A lysine surrounded by antibody heavy-chain loops is the most distinctive residue of this site on the MSMEG_0570 family nitrogen starvation response protein. It sits on a largely helical surface rich in both positive and negative charges.

Target sequence: MPAMTYQLRWPDQTVMPCYSPSLIVRERLRPGPMRLDAFLVEIRDCMQIASERVRAKYGFACSAAAEQLAQIEATATRFAPESRIELLPFDPA

The starting binder is an antibody Fv: VH: QVQLVQSGAEVKKPGSSVKVSCKASGGTFSNYDIHWVRQAPGQGLEWIGRILLENGNTNYNQKFKGRATITADKSTSTAYMELSSLRSEDTAVYYCAREGDNDDIAFAYWGQGTLVTVSS VL: QIQLTQSPSSLSASVGDRVTITCSASSSILYVYWYQQKPGKAPKAWIYYTRTLQSGVPSRFSGSGSGTDYTLTISSLQPEDFATYYCQQESYDTLTFGGGTKVEIK

Binder residues are marked HC (heavy chain) or LC (light chain), and unmarked ones, such as that lysine, K57, belong to the target. Numbering is sequential along each chain. All structures and binding effects here are computed and would need to be checked by experiment.

The first mutant, LC Y31M, replaces a CDR-L1 tyrosine that rests against target I49, E52 and R53. Computed binding goes down. The mutant cannot be placed reliably, so a need for the ring's broad surface is only an inference.

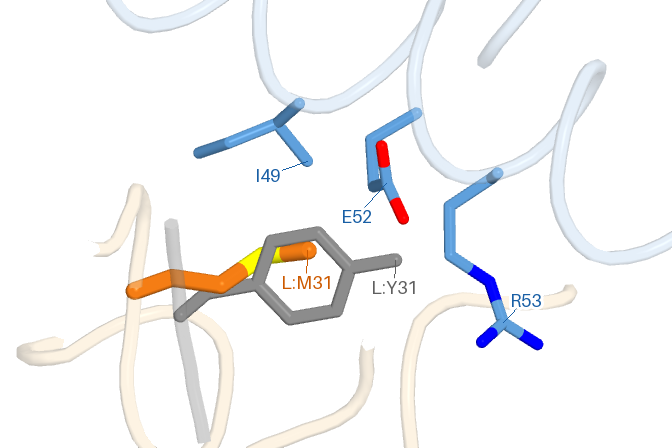
LC Y31M beside target I49, E52 and R53, with the old side chain gray, the new one orange and the target's residues blue. These views use one predicted model apiece and draw its polar contacts as dashes; some don't hold up in repeat predictions, and the text doesn't count them.

LC Y92L changes a CDR-L3 tyrosine that lies against target R55. Computed binding is about the same, and the starting design remains the current lead. The leucine only grazes E52 and R55, and HC N102 loses contact with L23. The ring's packing seems to bring little net benefit.

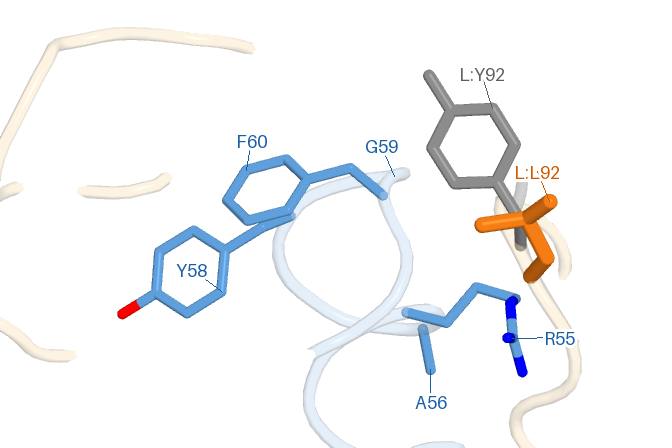
LC Y92L with target R55, A56, Y58, G59 and F60.

LC Y92G removes that same side chain from target R55 altogether. This mutant is predicted to bind better and becomes the current lead. Glycine hardly contacts R55, but LC E90 and LC S91 gain backbone hydrogen bonds to it, and LC S91 also bonds to E52. Glycine probably lets the loop settle in a way that neither tyrosine nor leucine allows.

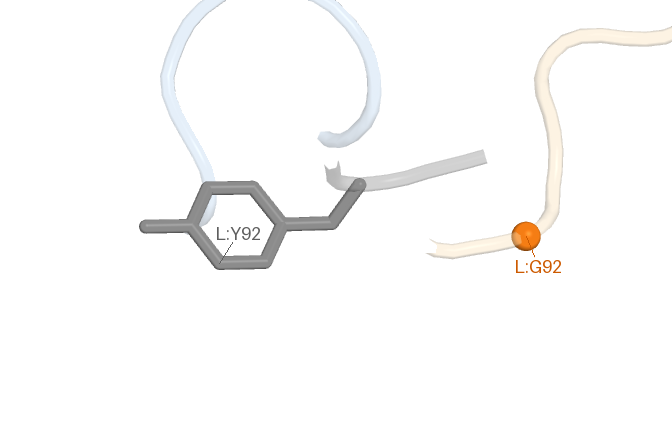
LC Y92G, with the old binder laid onto the new pose.

In the framework, LC Y48K replaces a tyrosine that hydrogen-bonds to target E27. Computed binding goes up, and the mutation is carried forward. Lysine forms a salt bridge with E27, and this charge pairing is the likely reason. Elsewhere, HC D33 gains a salt bridge with K57 and HC R50 a hydrogen bond to the A56 backbone, although HC D104 now sits near the like charge of E27.

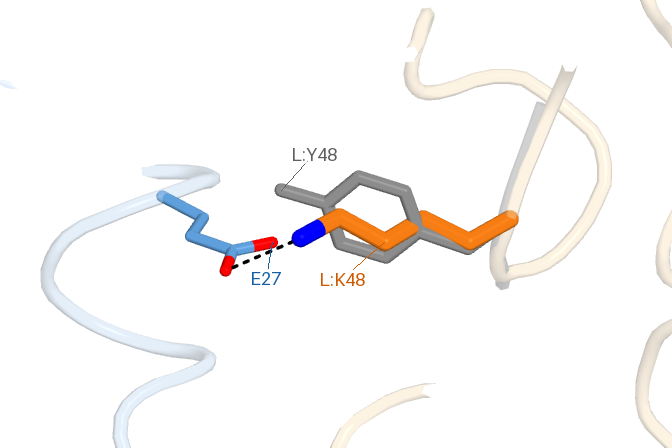
LC Y48K next to target E27.

HC E54D shortens a CDR-H2 glutamate that both hydrogen-bonds to target Y58 and leans on it. The mutant is predicted to bind worse than the current lead. Aspartate keeps the bond but loses the packing, which suggests that the extra methylene provides useful contact.

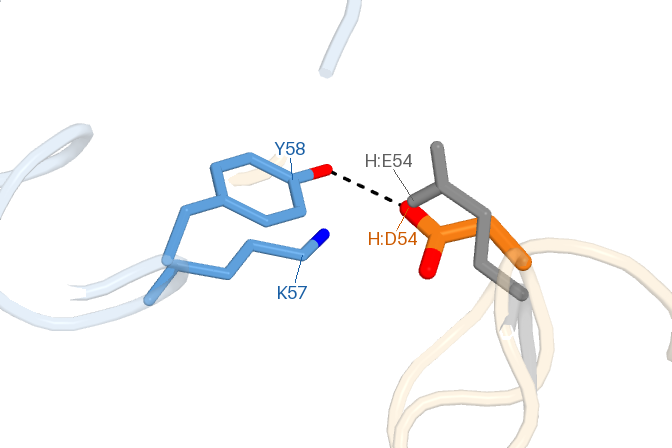
HC E54D with target K57 and Y58.

HC D103S alters a CDR-H3 aspartate that forms salt bridges with target R53 and K57, touches M1, P2 and K57, and bonds to R53 through its backbone. Computed binding goes up, making this the current lead. Serine keeps the M1 contact and the backbone bond, and trades both salt bridges for a hydrogen bond to R53. Burying a carboxylate means stripping away its water, a cost that may not be repaid when other binder acids already pair with these target charges.

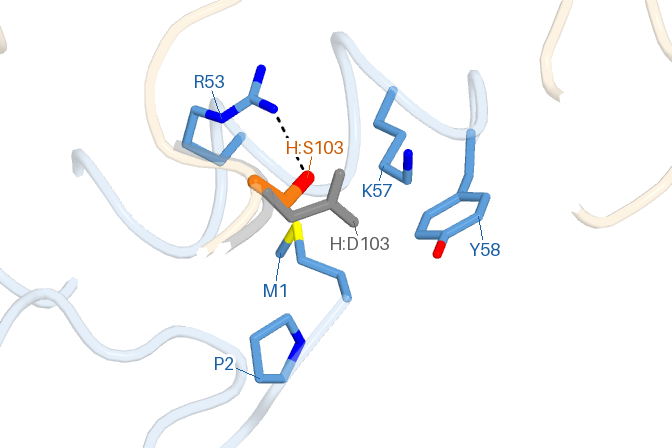
HC D103S among target M1, P2, R53, K57 and Y58.

HC S103F puts an aromatic ring in place of that serine, which touches target M1 and bonds to R53. Computed binding goes down. Phenylalanine contacts M1, P2 and K57 but keeps only the backbone bond to R53. Despite some new contacts elsewhere, HC E54 loses Y58 and HC R50 stops packing against K57, so the ring may be displacing its neighbours.

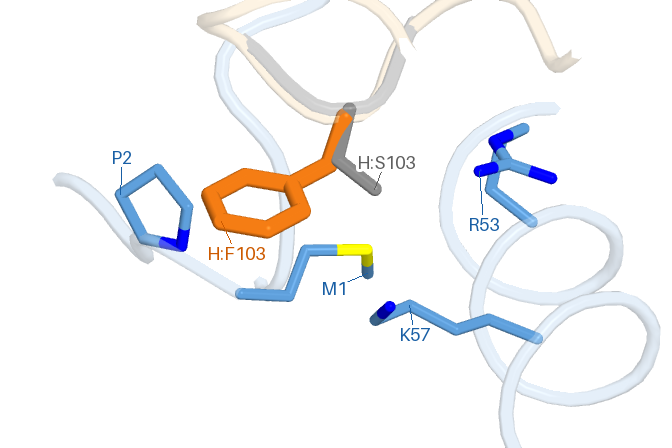
HC S103F with target M1, P2, R53 and K57.

In CDR-H2, HC R50Q replaces an arginine that lies along target K57 and hydrogen-bonds to the backbone of A56 and K57. Predicted binding is essentially unchanged, and the current lead keeps arginine. Glutamine only brushes K57, and the contacts do not explain why the lost bonds cost so little.

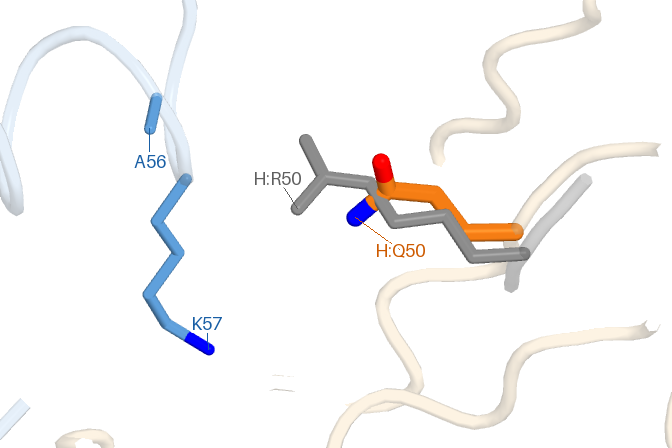
HC R50Q beside target A56 and K57.

HC S103W exchanges the serine next to target M1 and R53 for the largest side chain. This mutant is predicted to bind far worse. Tryptophan touches M1 and P2 and retains the backbone bond to R53, but the side-chain bond is gone and HC E54 again loses Y58. A greater penalty for a greater bulk points to crowding.

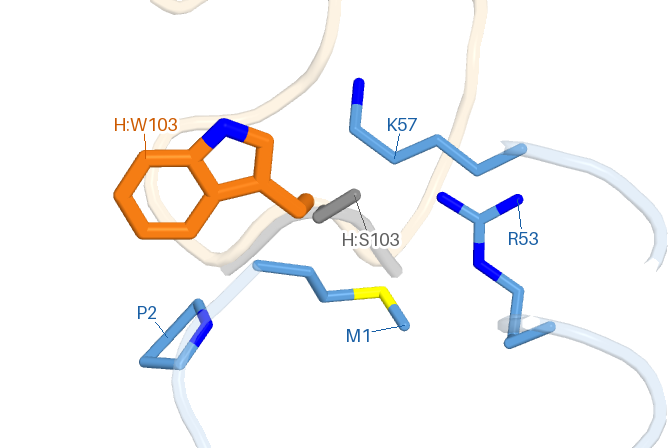
HC S103W with target M1, P2, R53 and K57.

LC S91Y changes the CDR-L3 serine that hydrogen-bonds to target E52 and, through its backbone, to R55. Computed binding holds about level, and the mutation is not kept. Tyrosine preserves the backbone bond and rests against E52, while LC L30 loses contact with Q48. The new packing may roughly offset what is lost.

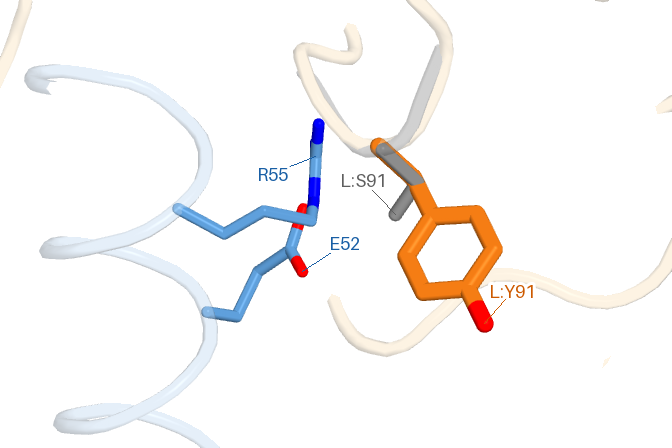
LC S91Y near target E52 and R55.

LC Y49D puts an acid in place of a CDR-L2 tyrosine that nestles against target I24, I49 and R53 and makes a backbone hydrogen bond to R28. Computed binding goes down sharply. Aspartate forms a salt bridge with R28 but loses the packing and lies near the negative E27. HC E54 also parts from Y58, and HC E99 from R53. One new charge pair apparently cannot replace a ring covering two isoleucines.

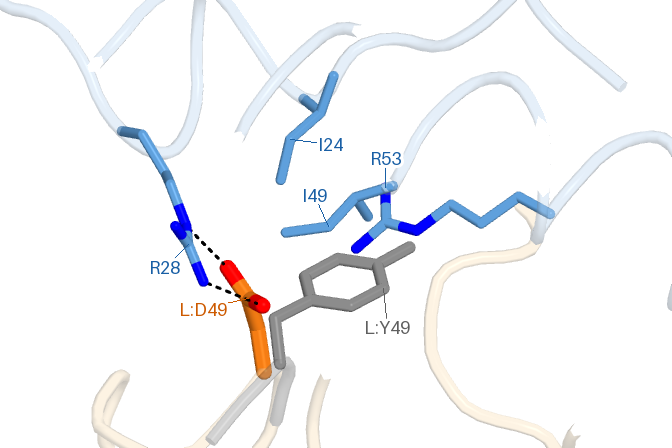
LC Y49D among target I24, R28, I49 and R53.

HC E99D shortens the CDR-H3 glutamate that forms salt bridges with both target R53 and K57 in the current lead. The mutant is predicted to bind worse. Aspartate pairs only with K57, and HC R50 loses some contacts while HC N31 and HC S103 gain hydrogen bonds to K57. Glutamate's length is probably what lets it serve both charges.

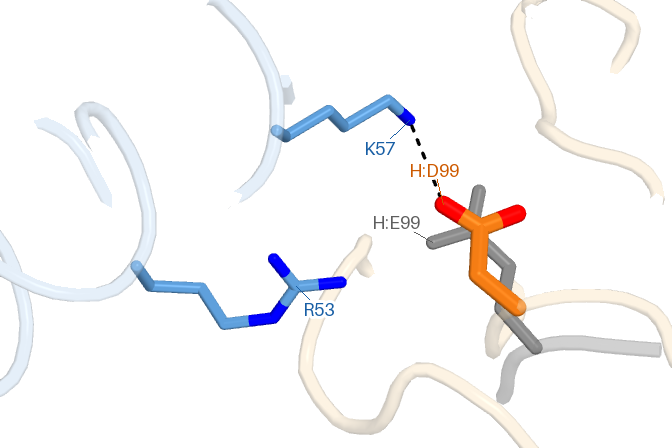
HC E99D with target R53 and K57.

LC T52H enlarges a CDR-L2 threonine that hydrogen-bonds to target R28. Computed binding goes down. Histidine still bonds to R28 and adds packing against E27 and R28, so the contacts offer no clear reason for the drop.

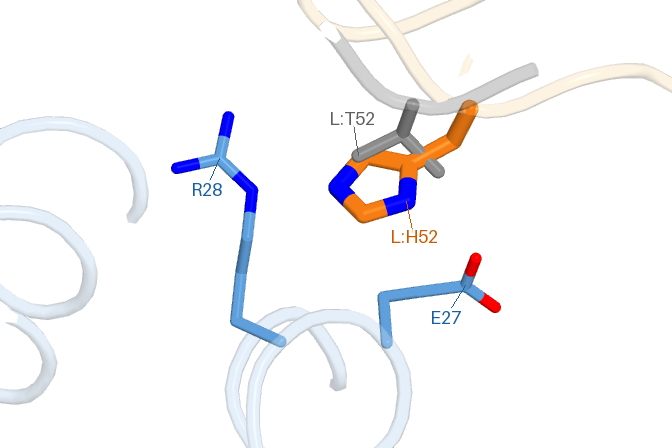
LC T52H beside target E27 and R28.

LC L30S swaps a CDR-L1 leucine lying against target Q48 and E52 for a small polar residue. The mutant is predicted to bind about as well as the current lead, which stays in place. Serine keeps both contacts and adds a hydrogen bond to Q48, while LC R51 gains a salt bridge with D45. This polar patch does not appear to need a hydrophobic partner.

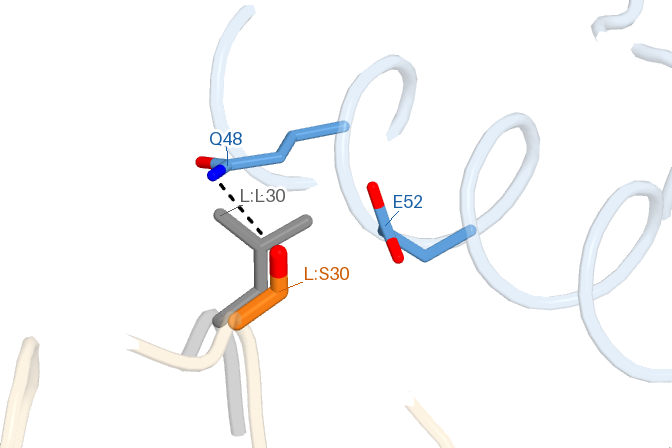
LC L30S with target Q48 and E52.

HC S103A removes the hydroxyl from the serine that bonds to target R53 and touches M1. Computed binding barely moves, and serine is retained. Alanine keeps the M1 contact and the backbone bond to R53. Serine's advantage therefore seems to come from being small and uncharged, with the hydroxyl adding little.

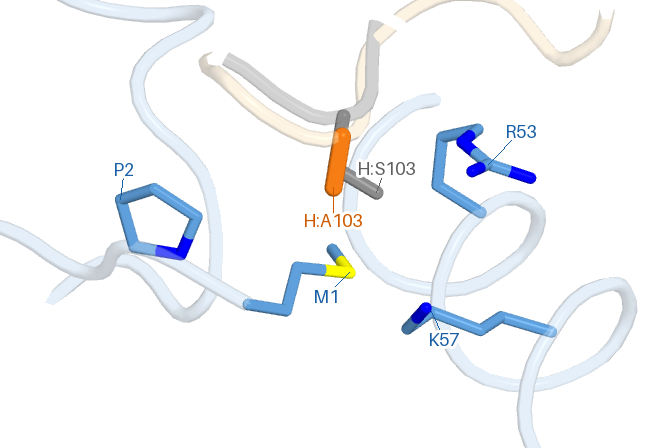
HC S103A with target M1, P2, R53 and K57.

LC R51D reverses the charge of a CDR-L2 arginine that forms a salt bridge with target E42 and lies against R28 despite their like charges. It is predicted to bind far worse. No dependable bound structure emerges, but an acid would presumably forfeit the bridge and be repelled by E42 and nearby D45.

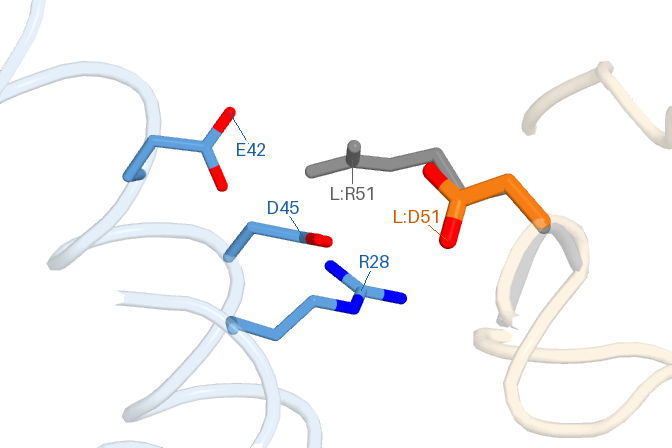
LC R51D laid onto the earlier design's pose, with target R28, E42 and D45.

The best design overall is LC Y92G + LC Y48K + HC D103S. It is predicted to bind far better than the starting design, with moderate confidence in the modelled interface.

Its sequence: VH: QVQLVQSGAEVKKPGSSVKVSCKASGGTFSNYDIHWVRQAPGQGLEWIGRILLENGNTNYNQKFKGRATITADKSTSTAYMELSSLRSEDTAVYYCAREGDNSDIAFAYWGQGTLVTVSS VL: QIQLTQSPSSLSASVGDRVTITCSASSSILYVYWYQQKPGKAPKAWIKYTRTLQSGVPSRFSGSGSGTDYTLTISSLQPEDFATYYCQQESGDTLTFGGGTKVEIK

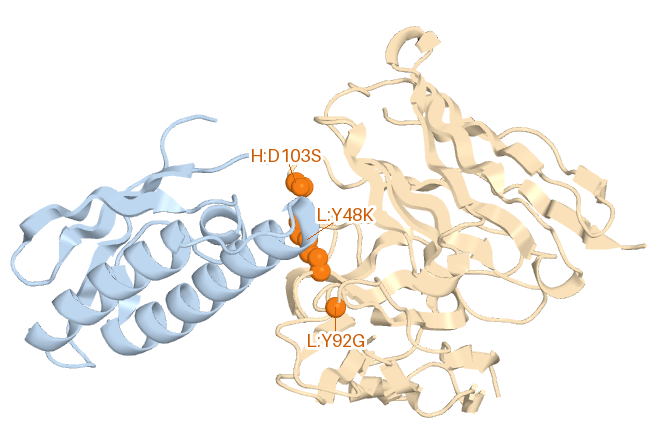
The whole final complex, with the target pale blue, the binder pale orange and side chains that differ from the start as orange spheres.

On the light chain, the predictions favor tyrosines at LC 49 and LC 31, which between them cover target I24 and I49. They also favor positive charges facing the target's acids: arginine at LC 51 for E42 and lysine at LC 48 for E27. Glycine does best at LC 92, where its neighbours bond to E52 and R55.

On the heavy chain, they favor the full reach of glutamate at HC 99, for R53 and K57, and at HC 54, for Y58, along with a small neutral residue, serine or alanine, at HC 103. HC 50, LC 30 and LC 91 each tolerate the one substitution tried.

The largest predicted losses come from an acid at LC 49 or LC 51 and tryptophan at HC 103. Phenylalanine or aspartate at HC 103, shortening either glutamate, methionine at LC 31 and histidine at LC 52 are also best avoided.